# Fitting a nanobody to a helical face of an Endomicrobium DUF721 protein

How do you cover an exposed aromatic ring while also accommodating the long, charged side chains beside it? That is the problem posed by this helical site on the DUF721 domain-containing protein from Endomicrobium, where a phenylalanine and several small residues adjoin lysines, glutamates and an arginine.

Target sequence: MSWTRSEEIISLLKKNLGLDEDFFTIRKIWEKEIGIGGTEIYGYKSGTIFVQTQSSAASFELTARKKEIIKKLNQYIGSSKIKNIKVKIK

Starting nanobody (VHH): QVQLAESGGGLVQAGGSLRLSCAASGRDANIDTMGWFRQAPGKERDFVAGINLEDGEYYYADSVKGRFTITRDNYKNTLYLQMDSLKPEDTAVYYCKGYVDDGHGYLYGDVWGQGTLVTVSS

The two are predicted to dock like this:
């Protein structure tokens, strides 16, 4: 089945915004398995997960456990494509 | 195994200052990430301040920003918390926490000190 032009444009925009299938897979695993309260993934691009939080406590904990979290996520997705996590306080 | 020992707690008047110390001892695992937490009576242990030396980032709870300063002396392997403009609501047992890793950035475990009591009277 071929894509329509509007569906192709929407897919390209999602990819440029970091909202592709990898993003939604990673977000699902994050919500289920990582469990640091008050955090939300808002993007994934070029191996980097973008996370926002309203809490310095959550930001500190994420940074302290960054490499452990990346290893766990990569284990769940069966690859090594996740390289980094960047955190911002909203 | 790493051990943490806090000191510097005591009784102080509101508006006063205290400096807490957390000395790390024992066989070293890498501890580049350390923080201060506090527990008031009947409450859960809350985050106060943290430091990650790998990225040079400092973290503060909103309730202490501008009043507390976290620093670390790597030569003495000691974490400090300078507490200025103290308020009665700062009364708590203050705990030092170390995030011990395996030398590759994967956490090996968490280490807590025994705690030091800070009482701020009005």
């Amino acid at each position: 089945m071929s894509w329509t032009r509007s569906e192709e444009i929407i897919s390209l925009l999602k990819k440029n915004l970091g909202l592709d299938e990898d993003f939604f897979t990673i977000r699902k695993i994050w919500e289920k398995e990582i469990g640091i309260g008050g955090t939300e993934i808002y993007g994934y691009k070029s191996g980097t997960i973008f996370v926002q939080t309203q809490s310095s406590a959550a930001s500190f904990e994420l940074t302290a456990r960054k490499k452990e979290i990346i290893k766990k996520l990569n284990q769940y997705i069966g690859s090594s494509k996740i390289k980094n996590i960047k955190v911002k306080i909203k | 195994q790493v051990q943490l020992a806090e000191s510097g707690g005591g009784l102080v008047q509101a508006g006063g200052s205290l400096r807490l110390s957390c000395a790390a001892s024992g066989r070293d695992a890498n501890i580049d990430t350390m923080g201060w937490f506090r527990q008031a009576p009947g409450k859960e242990r809350d985050f106060v301040a943290g430091i990650n030396l790998e990225d040079g980032e400092y973290y503060y709870a909103d309730s202490v920003k501008g009043r507390f300063t976290i620093t670390r002396d790597n030569y003495k392997n000691t974490l400090y918390l300078q507490m200025d403009s103290l308020k009665p609501e700062d009364t708590a047992v203050y705990y030092c926490k170390g995030y011990v890793d395996d030398g590759h950035g994967y956490l090996y475990g968490d280490v807590w000190g025994q705690g030091t009591l800070v009482t701020v009277s009005s």

All structures and binding outcomes here come from prediction rather than experiment. Each variant is built on the incumbent, the best design so far, and compared with it. Target residues are labelled as such; all others are the binder's.

## Arg52, Ser105 and Lys110

With arginine in place of Asn52 (CDR2), serine in place of Gly105 and lysine in place of Asp110 (both CDR3), predicted binding is reduced. Arg52 keeps the contact with target Thr63 but brings positive charge near target Lys66. Lys110 turns a salt bridge with target Arg65 into a like-charge encounter, while Ser105 only grazes target Lys71. Repulsion is the likely cost, and the starting design stays.

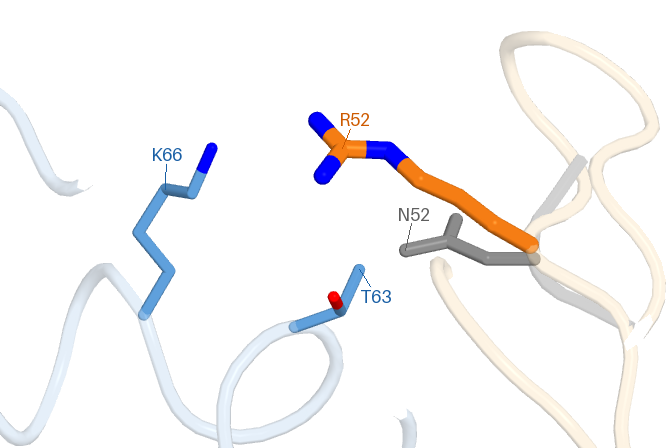
Arginine in place of Asn52 near target Thr63 and Lys66, with the old side chain gray, the new orange and the target blue. Here and below, any dashes link polar atoms that lie close in one sampled model; some don't hold up in repeat predictions, and the text doesn't count them.

## Trp99 and Glu110

CDR3 receives tryptophan in place of Tyr99 and glutamate in place of Asp110, and the modelled interface deteriorates. Trp99 still covers target Phe60 and Ala64 but lacks the tyrosine's hydrogen bond to target Glu61. Glu110 loses the salt bridge to target Arg65 despite keeping its charge, which suggests that side-chain length matters too.

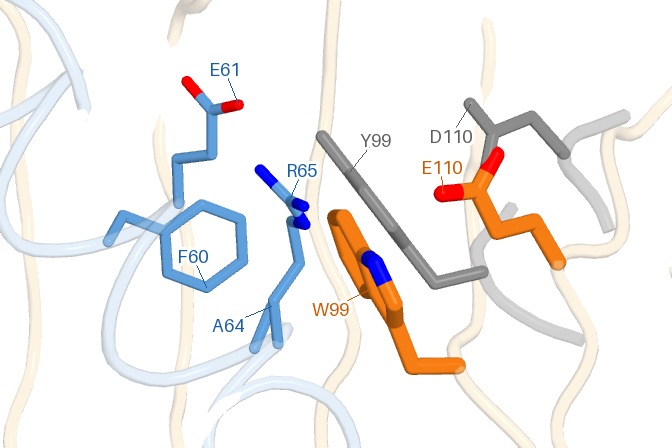
Replacements Trp99 and Glu110 beside target Phe60, Glu61 and Arg65.

## Val33, Thr35 and Ile55

Valine in place of Thr33, threonine in place of Gly35 (both CDR1) and isoleucine in place of Asp55 (CDR2) give a large predicted loss. No reliable complex emerges. In the incumbent, Thr33 rests against target Phe60 and Ala64, Gly35 skims that ring, and Asp55 brushes target Thr63. A branched side chain at 35 may crowd the ring.

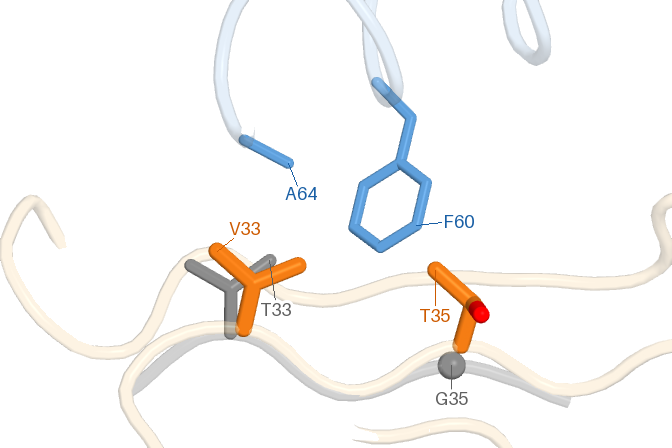
Replacements Val33 and Thr35 overlaid on the incumbent's pose, by target Phe60 and Ala64.

## Ala33, Phe99 and Gly106

With alanine in place of Thr33, phenylalanine in place of Tyr99 and glycine in place of Tyr106 (CDR3), predicted binding is essentially unchanged. Ala33 and Phe99 both still meet target Phe60 and Ala64. The hydrogen bond to target Glu61 disappears, as does Tyr106's packing against target Lys67 and Lys71. New salt bridges from Asp32 and Asp101 to target Lys67 may compensate. These replacements are not carried forward.

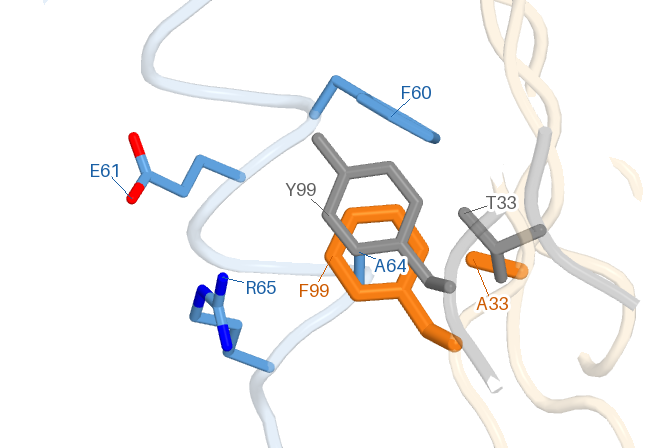
Replacements Phe99 and Ala33 beside target Phe60, Glu61 and Ala64.

## Ser50, Thr51 and Phe59

CDR2 takes serine in place of Gly50, threonine in place of Ile51 and phenylalanine in place of Tyr59. Predicted binding is sharply reduced, and the binder's placement becomes uncertain. Tyr59 lies against target Ser59 and Phe60 and hydrogen-bonds to target Thr63, a bond phenylalanine cannot make. Gly50 and Ile51 lightly touch target Phe60, so disturbed packing around that ring is another possible cause.

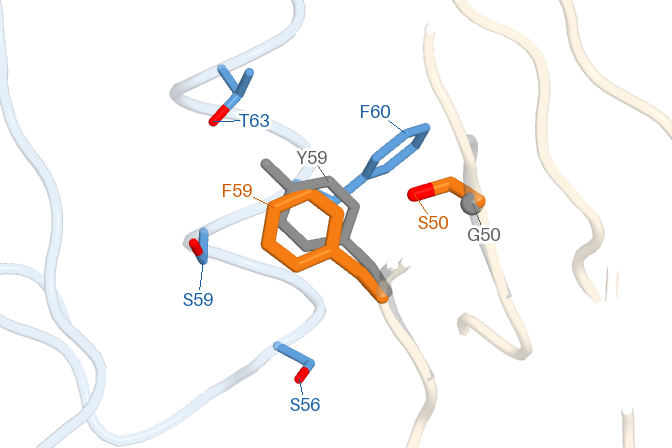
Replacements Phe59 and Ser50 overlaid on the incumbent's pose, by target Ser59, Phe60 and Thr63.

## Phe35, Ser99 and Pro105

A large predicted loss follows phenylalanine in place of Gly35, serine in place of Tyr99 and proline in place of Gly105. Without a dependable pose, the explanation stays open. The variant adds bulk beside target Phe60, removes a ring that covers it, and restricts the CDR3 backbone.

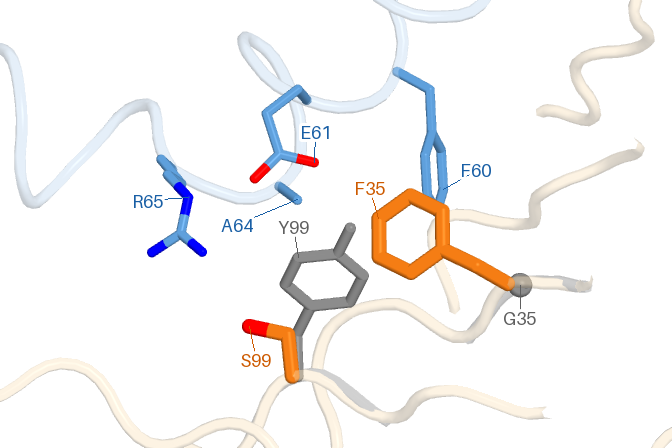
Replacements Ser99 and Phe35 overlaid on the incumbent's pose, by target Phe60 and Glu61.

## Val50 and Arg107

With valine in place of Gly50 and arginine in place of Leu107 (CDR3), the modelled interface deteriorates badly, leaving no convincing arrangement. Valine may occupy space that target Phe60 needs. Leu107 leans on target Arg65 in the incumbent, where another positive charge could be unwelcome.

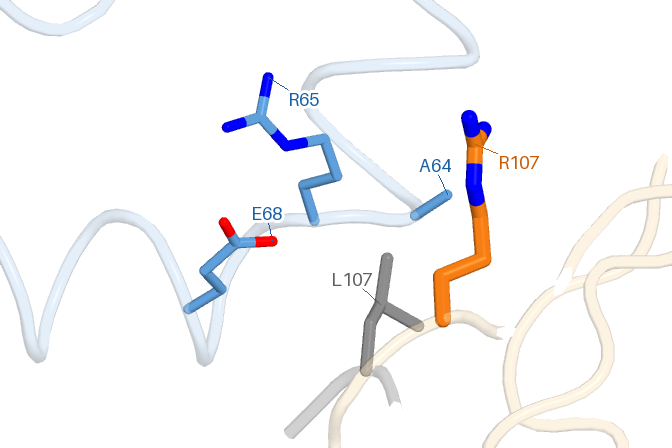
Replacement Arg107 with target Ala64, Arg65 and Glu68.

## Phe99 and Arg107

Phenylalanine in place of Tyr99 and arginine in place of Leu107 produce a predicted loss. Phe99 stays on target Phe60 and Ala64 but loses target Glu61, and Arg107 makes only glancing contact where leucine packs against target Arg65. Since a pose survives with Arg107 here, Val50 looks the likelier cause of the previous collapse.

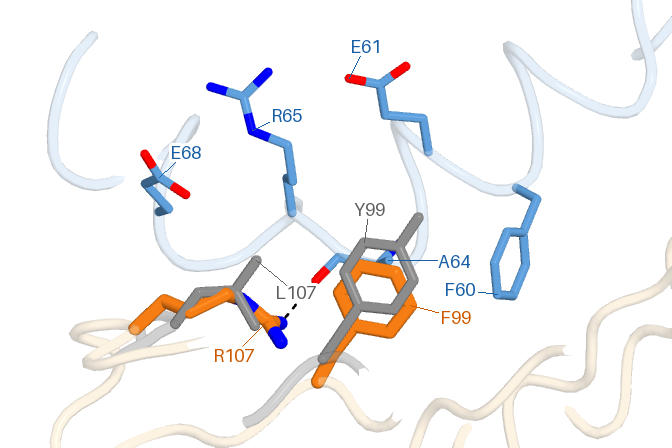
Replacements Phe99 and Arg107 beside target Phe60, Glu61 and Arg65.

## Asn35, Thr50 and Leu59

This variant has asparagine in place of Gly35, threonine in place of Gly50 and leucine in place of Tyr59. Predicted binding is greatly reduced, with no settled binding mode. Both glycines bordering target Phe60 acquire side chains, while position 59 loses its flat ring and hydroxyl, plausibly spoiling the fit from several directions.

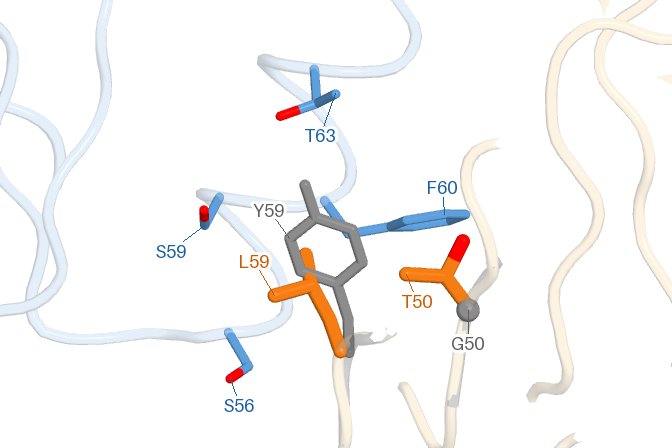
Replacements Leu59 and Thr50 overlaid on the incumbent's pose, by target Ser59, Phe60 and Thr63.

## Arg50 and Val99

Arginine in place of Gly50 and valine in place of Tyr99 bring a large predicted loss. The complex cannot be modelled reliably. Arginine is probably too big to sit beside target Phe60, and valine too short to span target Phe60, Glu61 and Ala64 as tyrosine does.

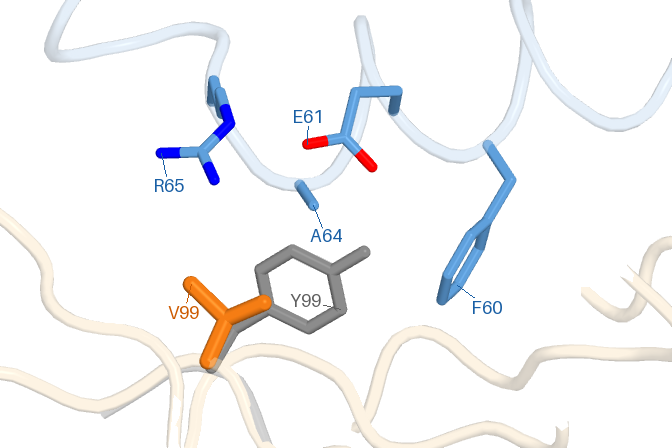
Replacement Val99 overlaid on the incumbent's pose, by target Phe60, Glu61 and Ala64.

## Lys35, Asp50 and Phe59

Given lysine in place of Gly35, aspartate in place of Gly50 and phenylalanine in place of Tyr59, the modelled interface deteriorates severely. No trustworthy pose remains. Keeping the old one would presumably bury charges beside target Phe60, which is costly because they must shed water, and would sacrifice the hydrogen bond to target Thr63.

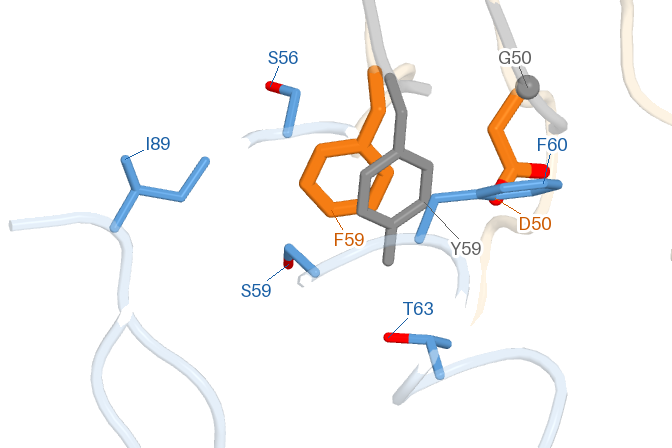
Replacements Phe59 and Asp50 overlaid on the incumbent's pose, by target Phe60 and Thr63.

## Ala33, Tyr101 and Ile108

Alanine in place of Thr33, tyrosine in place of Asp101 and isoleucine in place of Tyr108 (the latter two in CDR3) give a predicted gain. Asp101 has no consistent partner, whereas Tyr101 hydrogen-bonds to the backbone of target Ala64 and lies along target Lys67 and Glu68. Tyrosine suits such a surface because its ring can cover the hydrocarbon stems of charged residues.

Ala33 preserves the contacts with target Phe60 and Ala64, and position 108 remains unengaged. Packing is lost between Asn52 and target Thr63, and between Leu107 and target Arg65. Tyr101 offers a plausible explanation, but it is not tested alone. All three replacements enter the new incumbent.

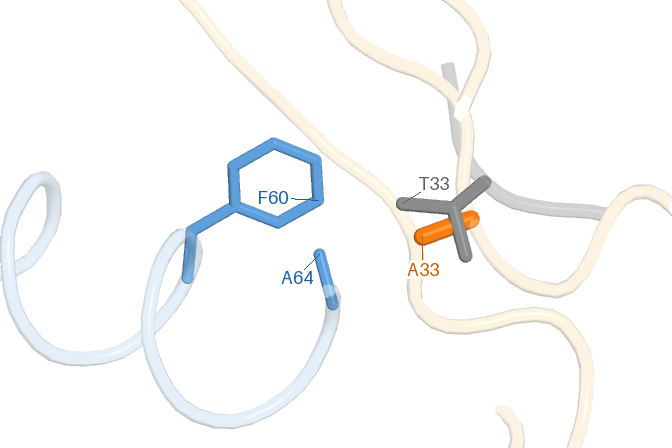
Replacement Ala33 beside target Phe60 and Ala64.

## Glu97 and Asn105

With glutamate in place of Lys97 (CDR3) and asparagine in place of Gly105, predicted binding is about unchanged. Lys97's salt bridge to target Glu61 goes, along with Tyr99's hold on that residue. Meanwhile Asn105 settles against target Lys67 and Tyr59 against target Thr63, perhaps balancing the loss. The incumbent stays.

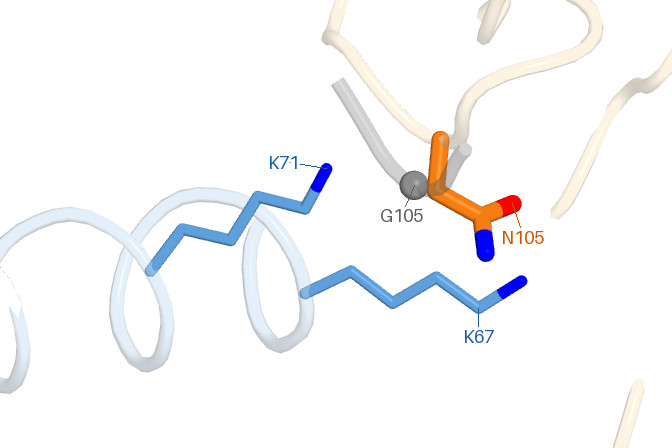
Replacement Asn105 with target Lys67 and Lys71.

## Asp59, Met107 and Glu110

Aspartate in place of Tyr59, methionine in place of Leu107 and glutamate in place of Asp110 lead to a large predicted loss, with no credible docking. In this incumbent, Leu107 rests on target Glu68 and Asp110 has no stable partner. The most drastic change is at 59, where a short, charged group seems ill suited to covering target Ser59 and Phe60.

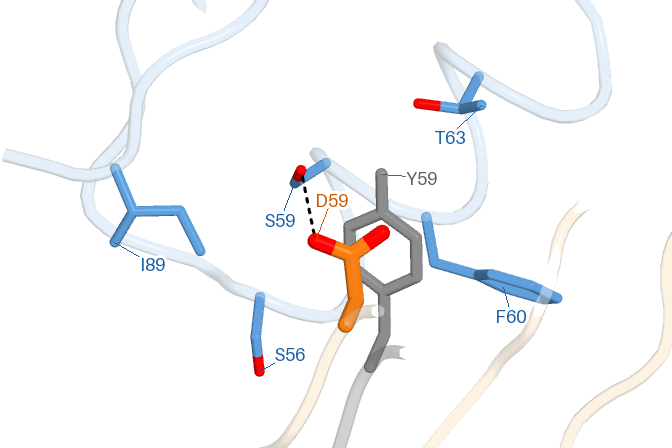
Replacement Asp59 with target Ser59, Phe60 and Thr63.

## Trp33, Trp104 and Arg105

Next come tryptophan in place of Ala33, tryptophan in place of His104 (CDR3) and arginine in place of Gly105. Predicted binding is strongly reduced, and the pose is unresolved. Trp33 may overfill the space against target Phe60 and Ala64. The loop replacements could disturb His104's backbone hydrogen bond to target Lys71 and put positive charge near target Lys67.

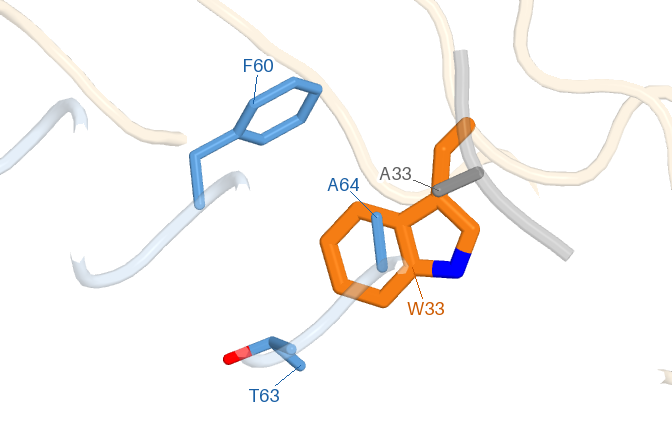
Replacement Trp33 with target Phe60, Thr63 and Ala64.

## Glu50 and Leu51

With glutamate in place of Gly50 and leucine in place of Ile51, the modelled interface deteriorates drastically and loses any well-defined geometry. Both original residues only brush target Phe60. Leucine is a conservative replacement, so suspicion again falls on filling the space at 50.

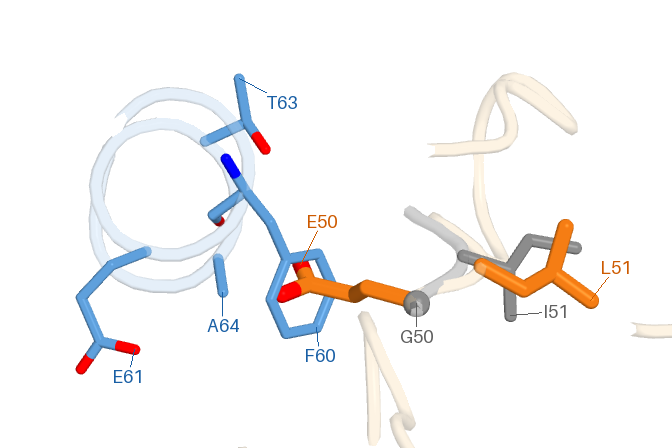
Replacements Glu50 and Leu51 overlaid on the incumbent's pose, by target Phe60 and Thr63.

## Thr58 and Gly106

With threonine in place of Tyr58 (CDR2) and glycine in place of Tyr106, predicted binding is improved. Neither residue at 58 engages the target steadily, and Gly106 gives up most of the contact with target Lys71. Tyr59 gains packing against target Thr63, but the contacts do not really explain the result. Both replacements are carried forward.

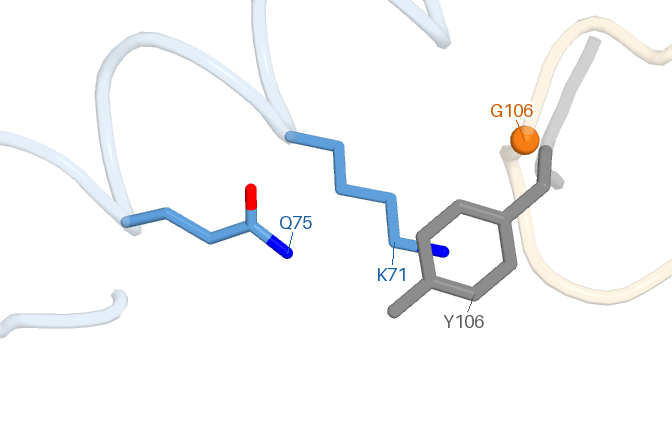
Replacement Gly106 with target Lys71 and Gln75.

## Asp59, Trp99 and Tyr107

Aspartate in place of Tyr59, tryptophan in place of Tyr99 and tyrosine in place of Leu107 yield a large predicted loss. The binder has no clear placement. Both tyrosines touching target Phe60 are altered at once, probably disrupting the core, while a larger ring replaces the leucine against target Glu68.

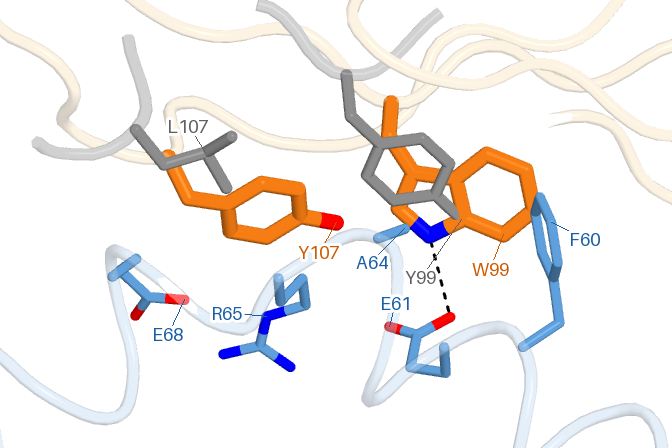
Replacements Trp99 and Tyr107 with target Phe60, Glu61 and Glu68.

## Thr28, Met52 and Thr105

With threonine in place of Asp28 (CDR1), methionine in place of Asn52 and threonine in place of Gly105, the modelled interface improves. Met52 trades a hydrogen bond to target Thr63 for packing across target Phe60, Thr63 and Ala64, a patch suited to its flexible, nonpolar chain. Thr105 makes a backbone hydrogen bond to target Lys71, which glycine only grazes, and Ile108 now reaches target Arg65 and Glu68. Position 28 has no regular contact before or after.

Together these gains apparently outweigh losing Glu54's salt bridge to target Lys67, Tyr59's packing against target Thr63 and Tyr101's hydrogen bond to target Ala64. All three replacements are kept.

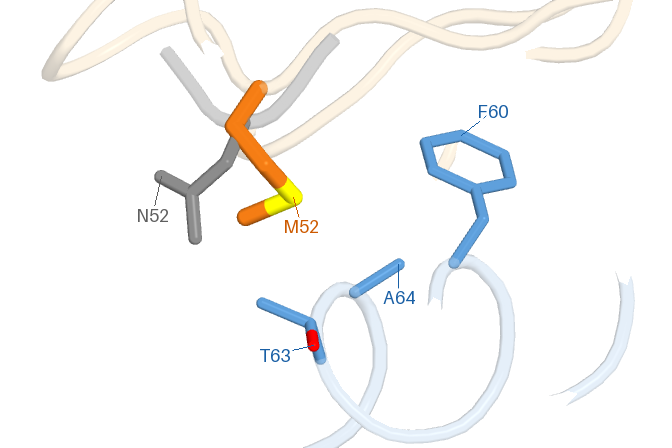
Replacement Met52 beside target Phe60, Thr63 and Ala64.

## What this target wants from a binder

That last variant is the best overall, a large predicted gain over the start. It carries Thr28, Ala33, Met52, Thr58, Tyr101, Thr105, Gly106 and Ile108.

Final sequence: QVQLAESGGGLVQAGGSLRLSCAASGRTANIDAMGWFRQAPGKERDFVAGIMLEDGETYYADSVKGRFTITRDNYKNTLYLQMDSLKPEDTAVYYCKGYVYDGHTGLIGDVWGQGTLVTVSS

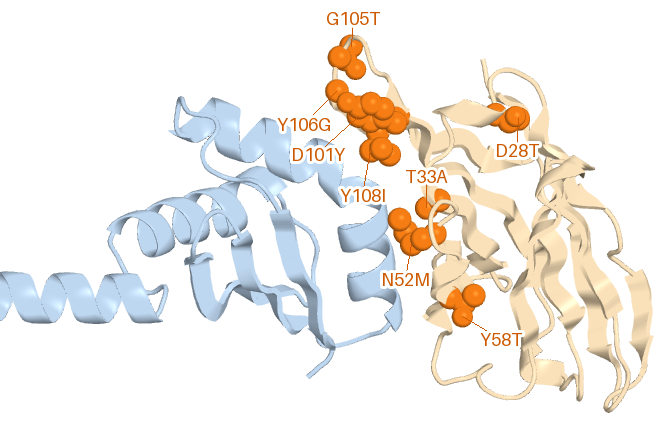
The final complex, with the target pale blue, the binder pale orange and side chains that differ from the start as orange spheres.

The predictions favor a snug, largely nonpolar enclosure for target Phe60: aromatic rings at framework Phe47, Tyr59 and Tyr99, a small residue at 33 and flexible methionine at 52. Gly35 and Gly50 seem to contribute by leaving room. Every variant replacing either glycine or Tyr59 suffers a large predicted loss, though always with other replacements present.

Further along the helix, they favor Tyr101, Leu107 and Ile108 lying against the target's long charged side chains. Complementary charges pair Asp32 with target Lys67, Lys97 with target Glu61 and Asp110 with target Arg65, although the Lys97 bridge appears dispensable. Backbone hydrogen bonds link Tyr60 to target Ser56 and Thr105 to target Lys71.

The predictions argue against side chains at 35 or 50, great bulk at 33, nonaromatic residues at 59 or 99, and positive charge at 52, 107 or 110.